Engineer: The target is a bacterial redoxin domain-containing protein, and the binder is an antibody Fv, with each chain numbered sequentially.

Target sequence: MTSSWKRSAATLAVFVITLAGCASQAQKGLEKPPSSKPASTRNAAPNFTLKDVDGKPVSLADYKGKVVLLNFWATWCGPCKIEIPWFIEFQKTYKDKGFTVIGVALDDEGWEAVKPYISDKQVNYPVVTGTTAVEQLYGGIDALPTTFIIDKEGRIANTHVGLVSRKEYESDINELLQ

Starting heavy and light chains: VH: QVQLQQSGADLVRPGASVKLSCTASGFLLAFFRLHWVKQRPEQGLEWIGRITAQSSGTKYAPKFQDKATLTADTSSNTAYLQLSSLTSEDTAVYYCGRLSSDDSWGQGTTLTVSS VL: DIVMTQSQKLMSTSVGDRVSITCKASQIVDIIVAWYQQKPGQSPKPLIYLASKRYTGVPDRFTGSGSGTDFTLTINNVQSDDLADYFCLQNYVLSYTFGAGTKLELK

A model of the two together, with the target as the first chain:
């Protein structure tokens, strides 16, 4: 019996422990490319209360406990129109998991422009018309689309200016729903 | 690197019209709202209005509703302020500006209305 | 329209002093007030937004405070370069309105 056989048995025991550690590390590694800020660096999302198309009040503070995708958009904004079908699907997929989209439309015409659009596209999430005050609270909204990903504690975890991929949004949402 | 370059000083007669320009560099005007502000000595700053360049949507202060017309040409990255039926009260410096988190102002255009 | 009142038209001070410039809104404007500096022959330059946040590049000796209707711009350790007019702006609602300005001059 060579000494290599006894070393093989000891190596088998070490491999068992190593495999358990590797599986744990591999699972953590798959969760590591976060696009979100660390929770300790997040600022509170400014509150607002605005009315939807039916005159029902929508307050951001009422969504604490949910992940919120807050999307500033307009009916004339081409890149916004690319994202809206994704947000409709996110609402279907994640709504019952503690998630919502909120659309803030910035059309100068208000509901005259926005109402036909959201009806035609069958938008399934809350939409409100924005005010200059809300735009300023969120930094002035320099470009459209601008989207804030808000954690369950009502803090801004990420900000997207311009068009980003569906995959980036899904990564943000899933990270914060954990 | 955000810059707003305004057209040069202008001298015009009462009753005429004038069109002042504001050309953006370092950003695409199409995605922004641009504001116009009037300044006379001793009168301070007065907000004229704003334009959403991509949609051509405009909002005006009531005082300027019948005086000013805001337009934009996104292909030349340029916004315009047209002033009509000029009087001595229109003699002022006119600014364009982005009044946002990356606030920037053009250098101003001096308009003189004199007979 | 919301009237923004700067009751101090002119203030004289010395280098190293602390100066407070006030602005009062005729209606509640939350924290949505900005402050601008303007030197002779120049366009207005932004200092403060959302009542208290400094624009990029603004020295920390400029501070803003207030909410509701009462707002203050404070200049600590005044420098000779701070000789200018100072304006508040409400950008809470359209039409935007400016204060009449406070001129800061050095003794």
């Amino acid at each position: 019996m060579t000494s290599s056989w006894k070393r093989s048995a000891a190596t088998l025991a070490v491999f068992v422990i190593t495999l358990a550690g590797c599986a744990s590390q591999a699972q953590k590694g798959l969760e590591k490319p976060p696009s979100s800020k660390p929770a300790s660096t997040r600022n509170a999302a400014p509150n607002f209360t605005l009315k939807d198309v039916d005159g029902k009040p929508v307050s951001l503070a009422d969504y604490k406990g949910k992940v919120v995708l807050l999307n500033f958009w307009a009916t004339w904004c081409g890149p916004c129109k690319i994202e809206i079908p994704w947000f409709i699907e996110f609402q279907k997929t994640y709504k019952d998991k503690g998630f919502t989209v909120i659309g803030v439309a910035l059309d100068d015409e208000g509901w005259e422009a926005v109402k036909p659009y959201i009806s035609d596209k069958q938008v399934n999430y809350p939409v409100v018309t924005g005010t200059t005050a809300v735009e300023q609270l969120y930094g002035g909204i320099d470009a459209l689309p601008t989207t804030f990903i808000i954690d369950k504690e009502g803090r801004i975890a990420n900000t997207h200016v311009g068009l980003v991929s569906r995959k980036e949004y899904e990564s943000d949402i899933n990270e914060l729903l954990q | 690197q955000v810059q707003l370059q305004q057209s040069g000083a202008d001298l015009v007669r009462p009753g005429a019209s004038v069109k002042l320009s504001c050309t953006a560099s370092g950003f695409l005007l199409a995605f922004f709202r641009l504001h116009w502000v009037k300044q006379r000595p001793e009168q301070g700053l007065e907000w004229i209005g704003r334009i959403t360049a991509q949609s051509s949507g405009t909002k005006y202060a009531p005082k300027f509703q019948d005086k000013a017309t805001l337009t934009a040409d996104t292909s030349s990255n340029t916004a315009y302020l047209q002033l009509s039926s000029l009087t001595s009260e229109d003699t002022a410096v006119y600014y364009c500006g982005r009044l946002s988190s990356d606030d920037s102002w053009g250098q101003g255009t001096t308009l003189t209305v004199s007979s | 329209d919301i009237v923004m009142t700067q009751s101090q038209k002119l203030m004289s001070t010395s280098v190293g002093d602390r100066v407070s410039i006030t602005c009062k809104a005729s209606q509640i404007v939350d924290i949505i007030v900005a402050w601008y500096q303007q030197k002779p022959g120049q366009s207005p330059k932004p200092l403060i937004y959302l009542a208290s946040k400094r624009y990029t590049g603004v020295p920390d000796r400029f501070t803003g405070s207030g909410s509701g209707t009462d707002f203050t711009l404070t200049i600590n350790n005044v420098q000779s370069d701070d000789l200018a007019d100072y304006f508040c702006l409400q950008n809470y609602v359209l039409s935007y309105t400016f204060g009449a300005g406070t001129k800061l001059e050095l003794k």

Structures and binding outcomes here all come from computation; none has been measured in a laboratory.

Engineer: The opening round makes heavy T52L/G57P, both in CDR-H2. Thr52 packs against target Trp76 and hydrogen-bonds to target Asp108, which Gly57 only grazes. What happens?

Analyst: The variant ranks lower, so the template is unchanged. Leu52 keeps Trp76 but loses the Asp108 hydrogen bond, while Pro57 now packs on Asp108. The pose shifts, and heavy Arg33 loses its hydrogen bond to the Leu106 backbone. Leucine's inability to hydrogen-bond probably contributes, though the two mutations can't be separated.

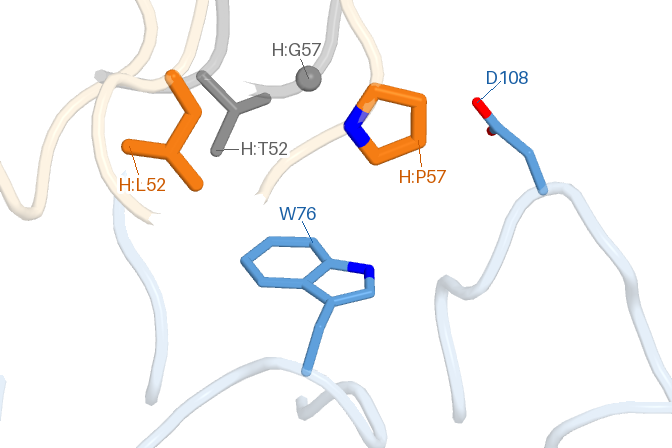
Heavy T52L/G57P near target Trp76 and Asp108, with the old side chains in gray, the new ones in orange and the target's residues in blue. Dashes in these pictures mark polar contacts in a single prediction; the text follows the consensus of the predictions, so the two can differ.

Engineer: Next is heavy S101D with light I31L/L94F/Y96F. Heavy Ser101, in CDR-H3, packs on target Gly139 and its side chain hydrogen-bonds to that residue's backbone. Light Ile31 packs on Leu137, Leu94 grazes Thr132, and Tyr96 packs on Thr132 and hydrogen-bonds to Gln136.

Analyst: Predicted binding is weaker, and the template stays. Asp101 packs on Lys6 and Gly139, with a backbone-to-backbone hydrogen bond to Gly139. Leu31 still packs on Leu137, and Phe94 now packs on Thr132. Phe96 also packs there but loses the Gln136 hydrogen bond. With gains and losses mixed across four mutations, the contacts don't single out a cause.

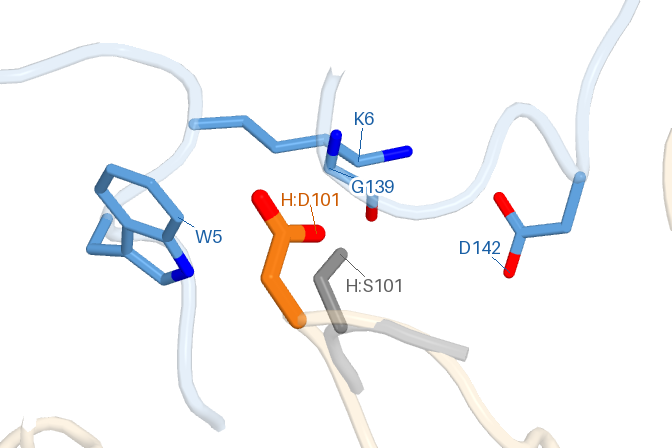
Heavy S101D with target Trp5, Lys6, Gly139 and Asp142.

Engineer: This round pairs heavy R98L with light L94H, both in third CDR loops. Arg98 forms a salt bridge with target Asp142; light Leu94 makes only slight contact with Thr132.

Analyst: The pair comes out behind in the prediction and isn't adopted. Leu98 has no lasting target contact, and His94 touches Thr132 as lightly as leucine did. The pose moves, heavy Lys59 leaves Asp108, and heavy Phe31 gains packing on Ala143. Losing a positive charge opposite Asp142 is a likely factor.

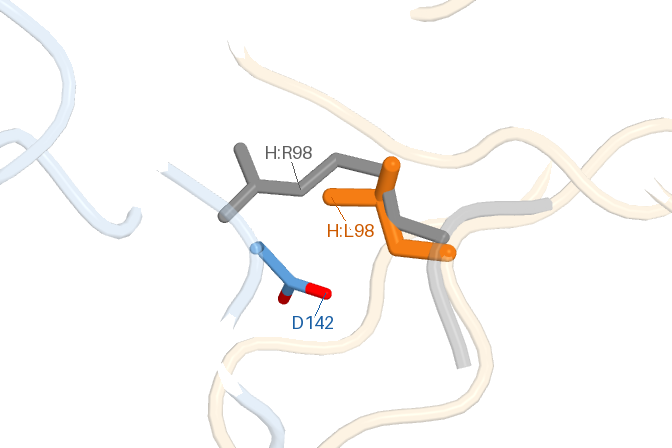
Heavy R98L beside target Asp142.

Engineer: Now heavy R33K with light N91L. Arg33, in CDR-H1, forms salt bridges with target Asp108 and Glu135, and its side chain hydrogen-bonds to the Leu106 backbone. Light Asn91, in CDR-L3, packs on and hydrogen-bonds to Gln136.

Analyst: This pair is predicted to be beneficial, and both mutations enter the template. Lys33 keeps the Glu135 salt bridge, loses the one to Asp108, and gains a backbone-to-backbone hydrogen bond with Asp142. Leu91 packs on Gln136 without the hydrogen bond. In the shifted pose, the backbone of heavy Leu99 hydrogen-bonds to Gln136, which may offset some losses. Neither mutation can be credited alone.

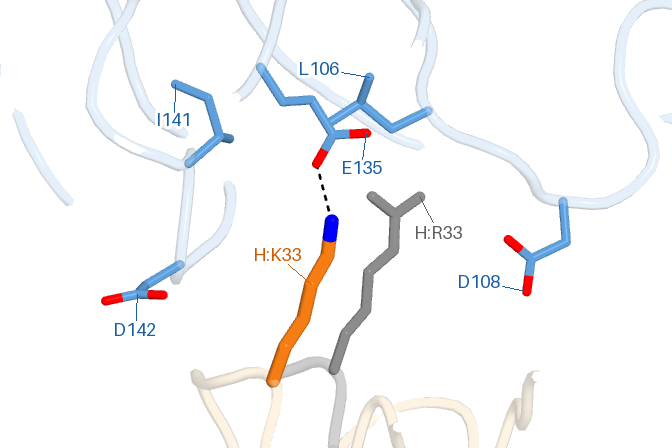
Heavy R33K with target Leu106, Asp108, Glu135, Ile141 and Asp142.

Engineer: On that template come heavy R98P/S100T/S101R and light I32W. Arg98 and Ser100 bond to target Asp142, by salt bridge and hydrogen bond respectively. Ser101 packs on and hydrogen-bonds with Gly139. Light Ile32, in CDR-L1, packs on Ala133, Gln136 and Leu137.

Analyst: Predicted binding is sharply reduced, and the template holds. The model can't place this variant reliably, so there are no new contacts to interpret. Proline does remove the positive charge facing Asp142, one plausible contributor among four mutations.

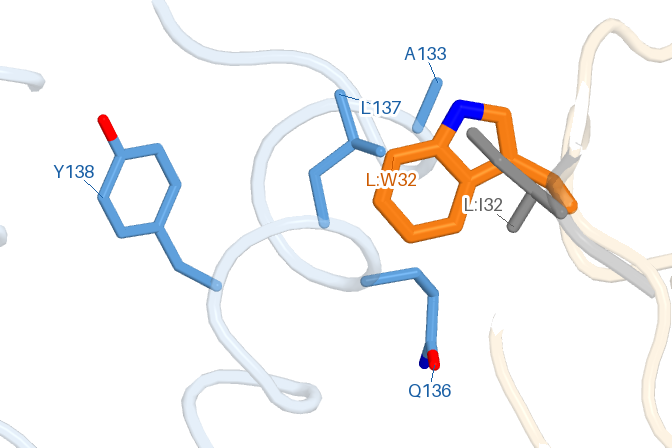
Light I32W with target Ala133, Gln136, Leu137 and Tyr138.

Engineer: Two of those heavy positions return in S100G/S101E, joined by light L94A/Y96F. Ser100 and Ser101 have the contacts just described. In this template light Tyr96 packs on target Thr132, which Leu94 merely brushes.

Analyst: Predicted binding is essentially unchanged, and the mutations are not kept. Gly100 only grazes Gln136, Glu101 packs on Gly139, Ala94 has no steady contact, and Phe96 still packs on Thr132. The pose shifts, and heavy Arg98 loses its Asp142 salt bridge. Heavy Phe32's packing on Ala143 and heavy Leu99's backbone bond to Gln136 go too. The contacts don't explain why so many losses leave the ranking level.

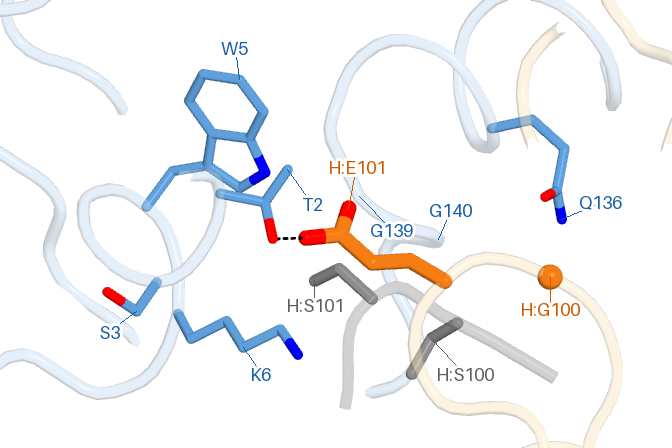
Heavy S100G/S101E with target Thr2, Ser3, Trp5, Lys6, Gln136, Gly139 and Gly140.

Engineer: Heavy T52I/D102N is next. In the current pose Thr52 packs on target Trp76 but no longer bonds to Asp108. Asp102, in CDR-H3, has no steady contact.

Analyst: The double mutant ranks higher and becomes the template. Ile52 still packs on Trp76, and Asn102 lightly touches Asp142. Asparagine removes a negative charge near an acidic target residue, which may help, but the round doesn't separate that from the change at 52.

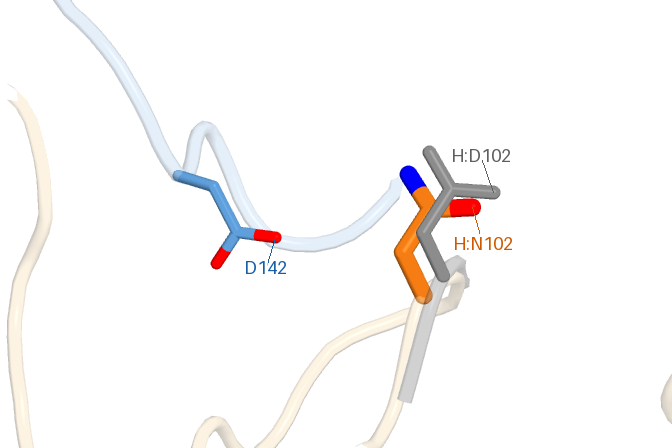
Heavy D102N near target Asp142.

Engineer: Two conservative swaps follow: heavy R50K, in CDR-H2, and light L91I. Arg50 forms a salt bridge with target Asp108, and light Leu91 packs on Gln136.

Analyst: The prediction puts this pair far behind, leaving the template as it was. Yet Lys50 keeps the salt bridge and Ile91 keeps its packing. The one listed loss is heavy Leu99's backbone hydrogen bond to Gln136, which hardly accounts for so large a drop.

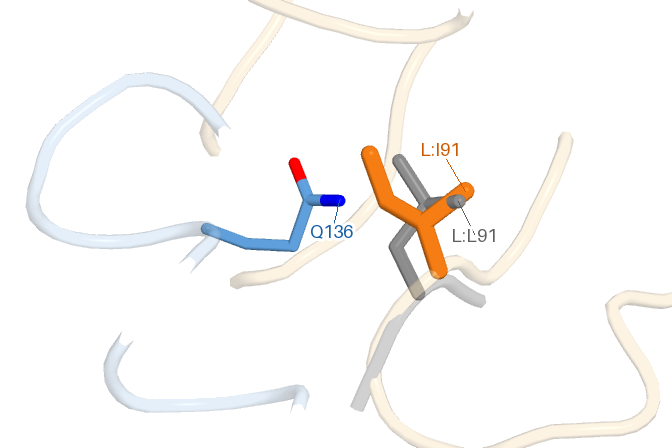
Light L91I against target Gln136.

Engineer: What about heavy Q54K/G57S, both in CDR-H2? Gln54 packs on target Trp76, and Gly57 sits lightly against Asp108.

Analyst: The pair is predicted to be neutral and is not carried forward. Lys54 still packs on Trp76, while Ser57 packs on and hydrogen-bonds to Asp108. Serine's polar side chain suits that acidic residue, but the added contact brings no visible gain here.

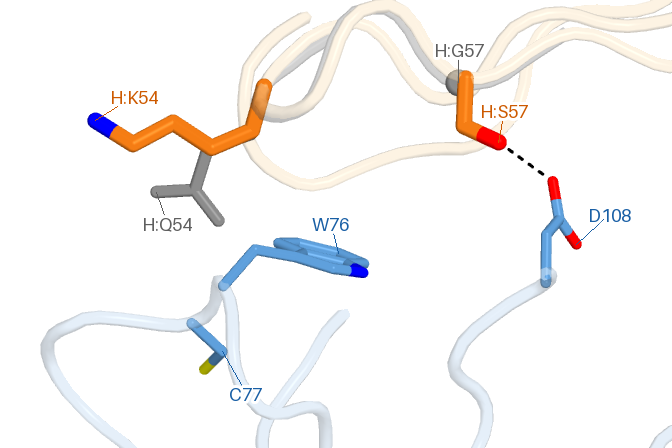
Heavy Q54K/G57S with target Trp76, Cys77 and Asp108.

Engineer: G57S appears again, now within heavy F31Y/F32G/G57S/L99F. In CDR-H1, Phe31 grazes target Asp142, Ala143 and Leu144, while Phe32 packs on Asp142 and Ala143. Gly57 is still close to Asp108, and the Leu99 backbone hydrogen-bonds to Gln136.

Analyst: Predicted binding is improved, and all four mutations join the template. Tyr31 packs on Pro79 and makes a backbone-to-backbone hydrogen bond with Leu144, whereas Gly32 only skims Asp142. Ser57 again engages Asp108, Phe99 keeps the backbone bond to Gln136, and heavy Ser100 adds packing on Gly140. The new Tyr31 contacts may matter, but the round can't isolate them.

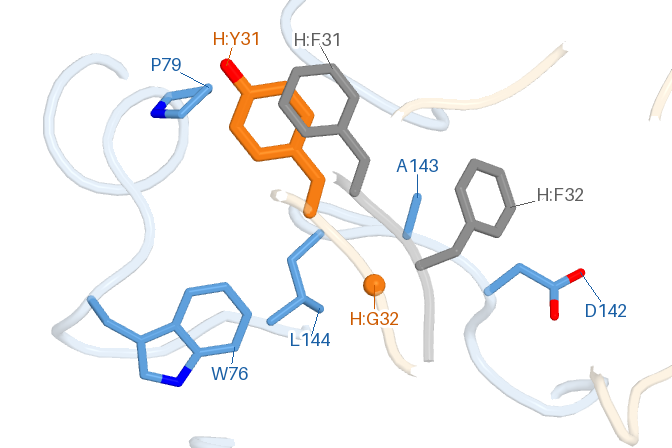
Heavy F31Y/F32G with target Trp76, Pro79, Asp142, Ala143 and Leu144.

Engineer: Turning to the light chain, Y92G/V93L changes CDR-L3. Tyr92 packs on target Ala133 and shares a backbone-to-backbone hydrogen bond with it; Val93 lightly meets Thr132.

Analyst: Predicted binding is reduced, so the template remains. Gly92 loses both the packing and the hydrogen bond, keeping only faint contact with Thr132 and Ala133. Leu93 behaves much like valine. Glycine has no side chain to fill tyrosine's place, a likely reason for the decline.

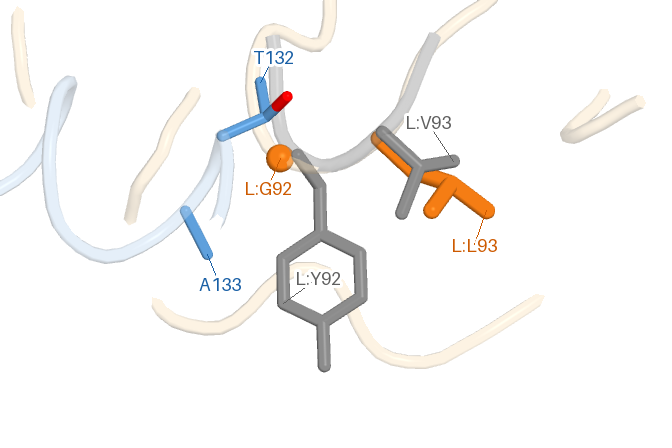
Light Y92G/V93L with target Thr132 and Ala133.

Engineer: The next set is heavy S55L/F99N with light I32K/Y96R. Ser55 packs on target Trp76, and Phe99's backbone bonds to Gln136. Light Ile32 packs on Ala133, Gln136 and Leu137; Tyr96 packs on Thr132 and hydrogen-bonds to Gln136.

Analyst: It ranks far lower and is set aside. No dependable pose emerges, so the individual effects are hidden. Lysine at light 32 would put a charge where isoleucine meets nonpolar Ala133 and Leu137, which may be part of the problem.

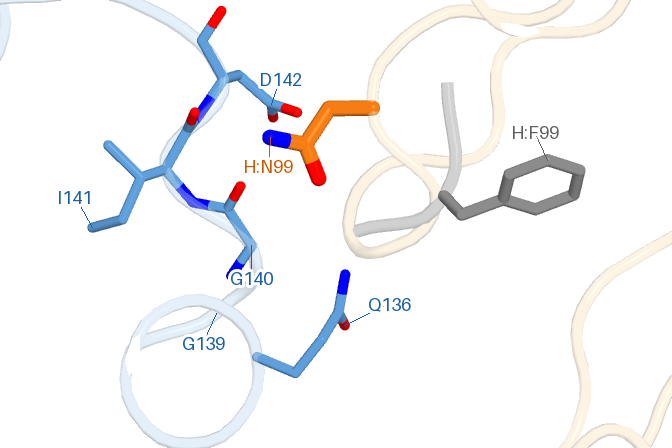
Heavy F99N with target Gln136, Gly139, Gly140, Ile141 and Asp142.

Engineer: Heavy R50Y/Q54W revisits CDR-H2. Arg50 holds its salt bridge with target Asp108, and Gln54 packs on Trp76.

Analyst: Predicted binding is much weaker, and the template stands. Tyr50 hydrogen-bonds to Asp108, while Trp54 packs on Trp76 and bonds to its backbone. The pose shifts, costing heavy Ser57's packing on Asp108 and light Tyr96's bond to Gln136. Tyrosine lacks arginine's positive charge, but that can't be the whole story at position 50: the R50K round kept the charge and also fell far.

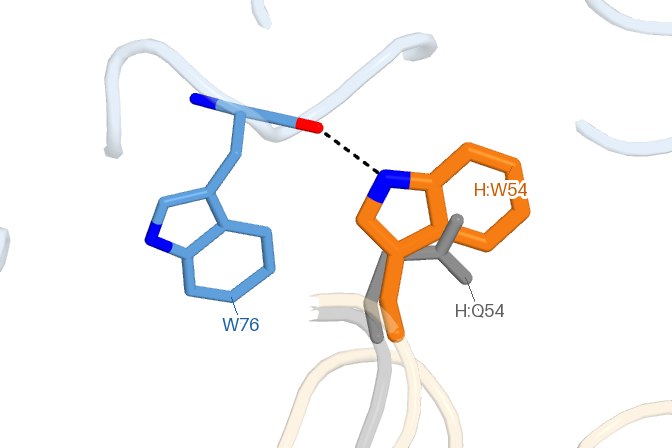
Heavy Q54W against target Trp76.

Engineer: Heavy I52V comes with light Y96F. Ile52 packs on target Trp76; Tyr96 packs on Thr132 and hydrogen-bonds to Gln136.

Analyst: The ranking barely moves, and the template is retained. Val52 and Phe96 keep the packing, though the Gln136 hydrogen bond is lost. Valine is still nonpolar and phenylalanine still aromatic, which probably explains the tolerance.

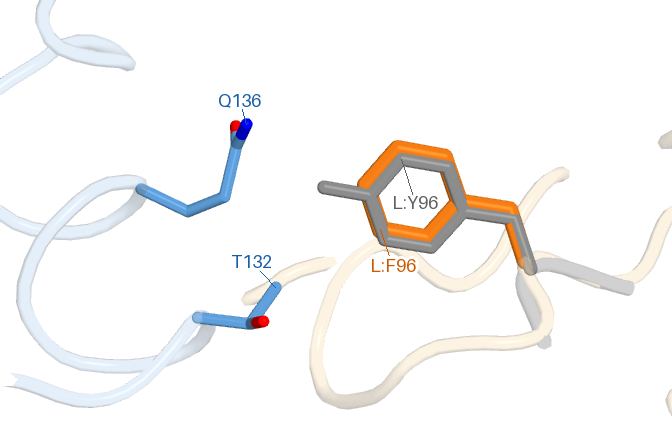
Light Y96F with target Thr132 and Gln136.

Engineer: And heavy N102V with light I32Y? Asn102 just reaches target Asp142, and Ile32 packs on Ala133, Gln136 and Leu137.

Analyst: The pair is predicted to be strongly deleterious and is rejected. Val102 loses steady contact. Tyr32 still packs on the same three residues, but around it light Ile31 loses Leu137, Tyr92 its backbone bond to Ala133, and Tyr96 its bond to Gln136. The bulkier tyrosine may disturb its neighbors.

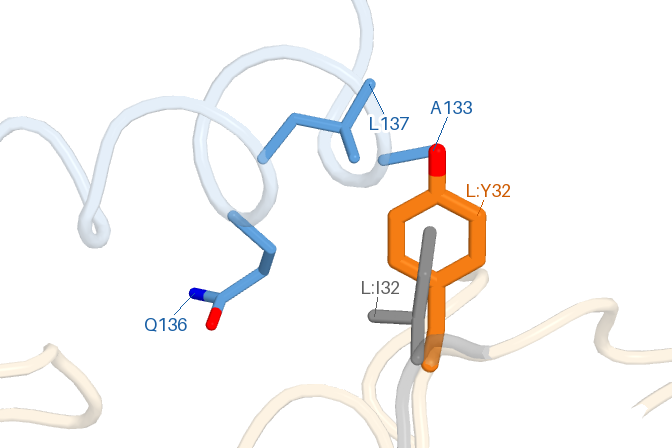
Light I32Y with target Ala133, Gln136 and Leu137.

Engineer: Which design finishes on top?

Analyst: The template from the heavy F31Y/F32G/G57S/L99F round, which also carries heavy R33K/T52I/D102N and light N91L. It ranks far above the starting design, with a confidently predicted interface.

Final heavy and light chains: VH: QVQLQQSGADLVRPGASVKLSCTASGFLLAYGKLHWVKQRPEQGLEWIGRIIAQSSSTKYAPKFQDKATLTADTSSNTAYLQLSSLTSEDTAVYYCGRFSSNDSWGQGTTLTVSS VL: DIVMTQSQKLMSTSVGDRVSITCKASQIVDIIVAWYQQKPGQSPKPLIYLASKRYTGVPDRFTGSGSGTDFTLTINNVQSDDLADYFCLQLYVLSYTFGAGTKLELK

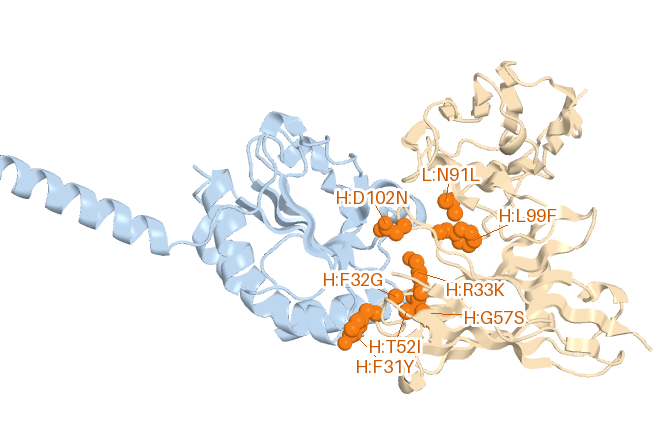
The whole final complex, with the target in pale blue, the binder in pale orange and the side chains that differ from the start as orange spheres.

Engineer: What does this target want from a binder?

Analyst: The predictions favor positive charge facing its acidic residues: heavy Arg50 at Asp108, Lys33 at Glu135 and Arg98 at Asp142. Arg50 looks least replaceable, since both rounds that changed it fell far, though each had a partner mutation. Around Trp76, they favor packing from heavy 52, 54 and 55; isoleucine or valine serves at 52.

On the light chain, Ile32 suits the patch formed by Ala133, Gln136 and Leu137, and every round replacing it did badly, always alongside other mutations. Tyr92 appears valuable against Ala133. Position 96 seems to need an aromatic ring more than a hydroxyl, while Leu91 packs well on Gln136.

The things to avoid are losing the charge at heavy 98, swapping out heavy Arg50, and putting bulk or charge at light 32. A negative charge at heavy 102, near Asp142, also looks unhelpful, though that evidence is shared with T52I.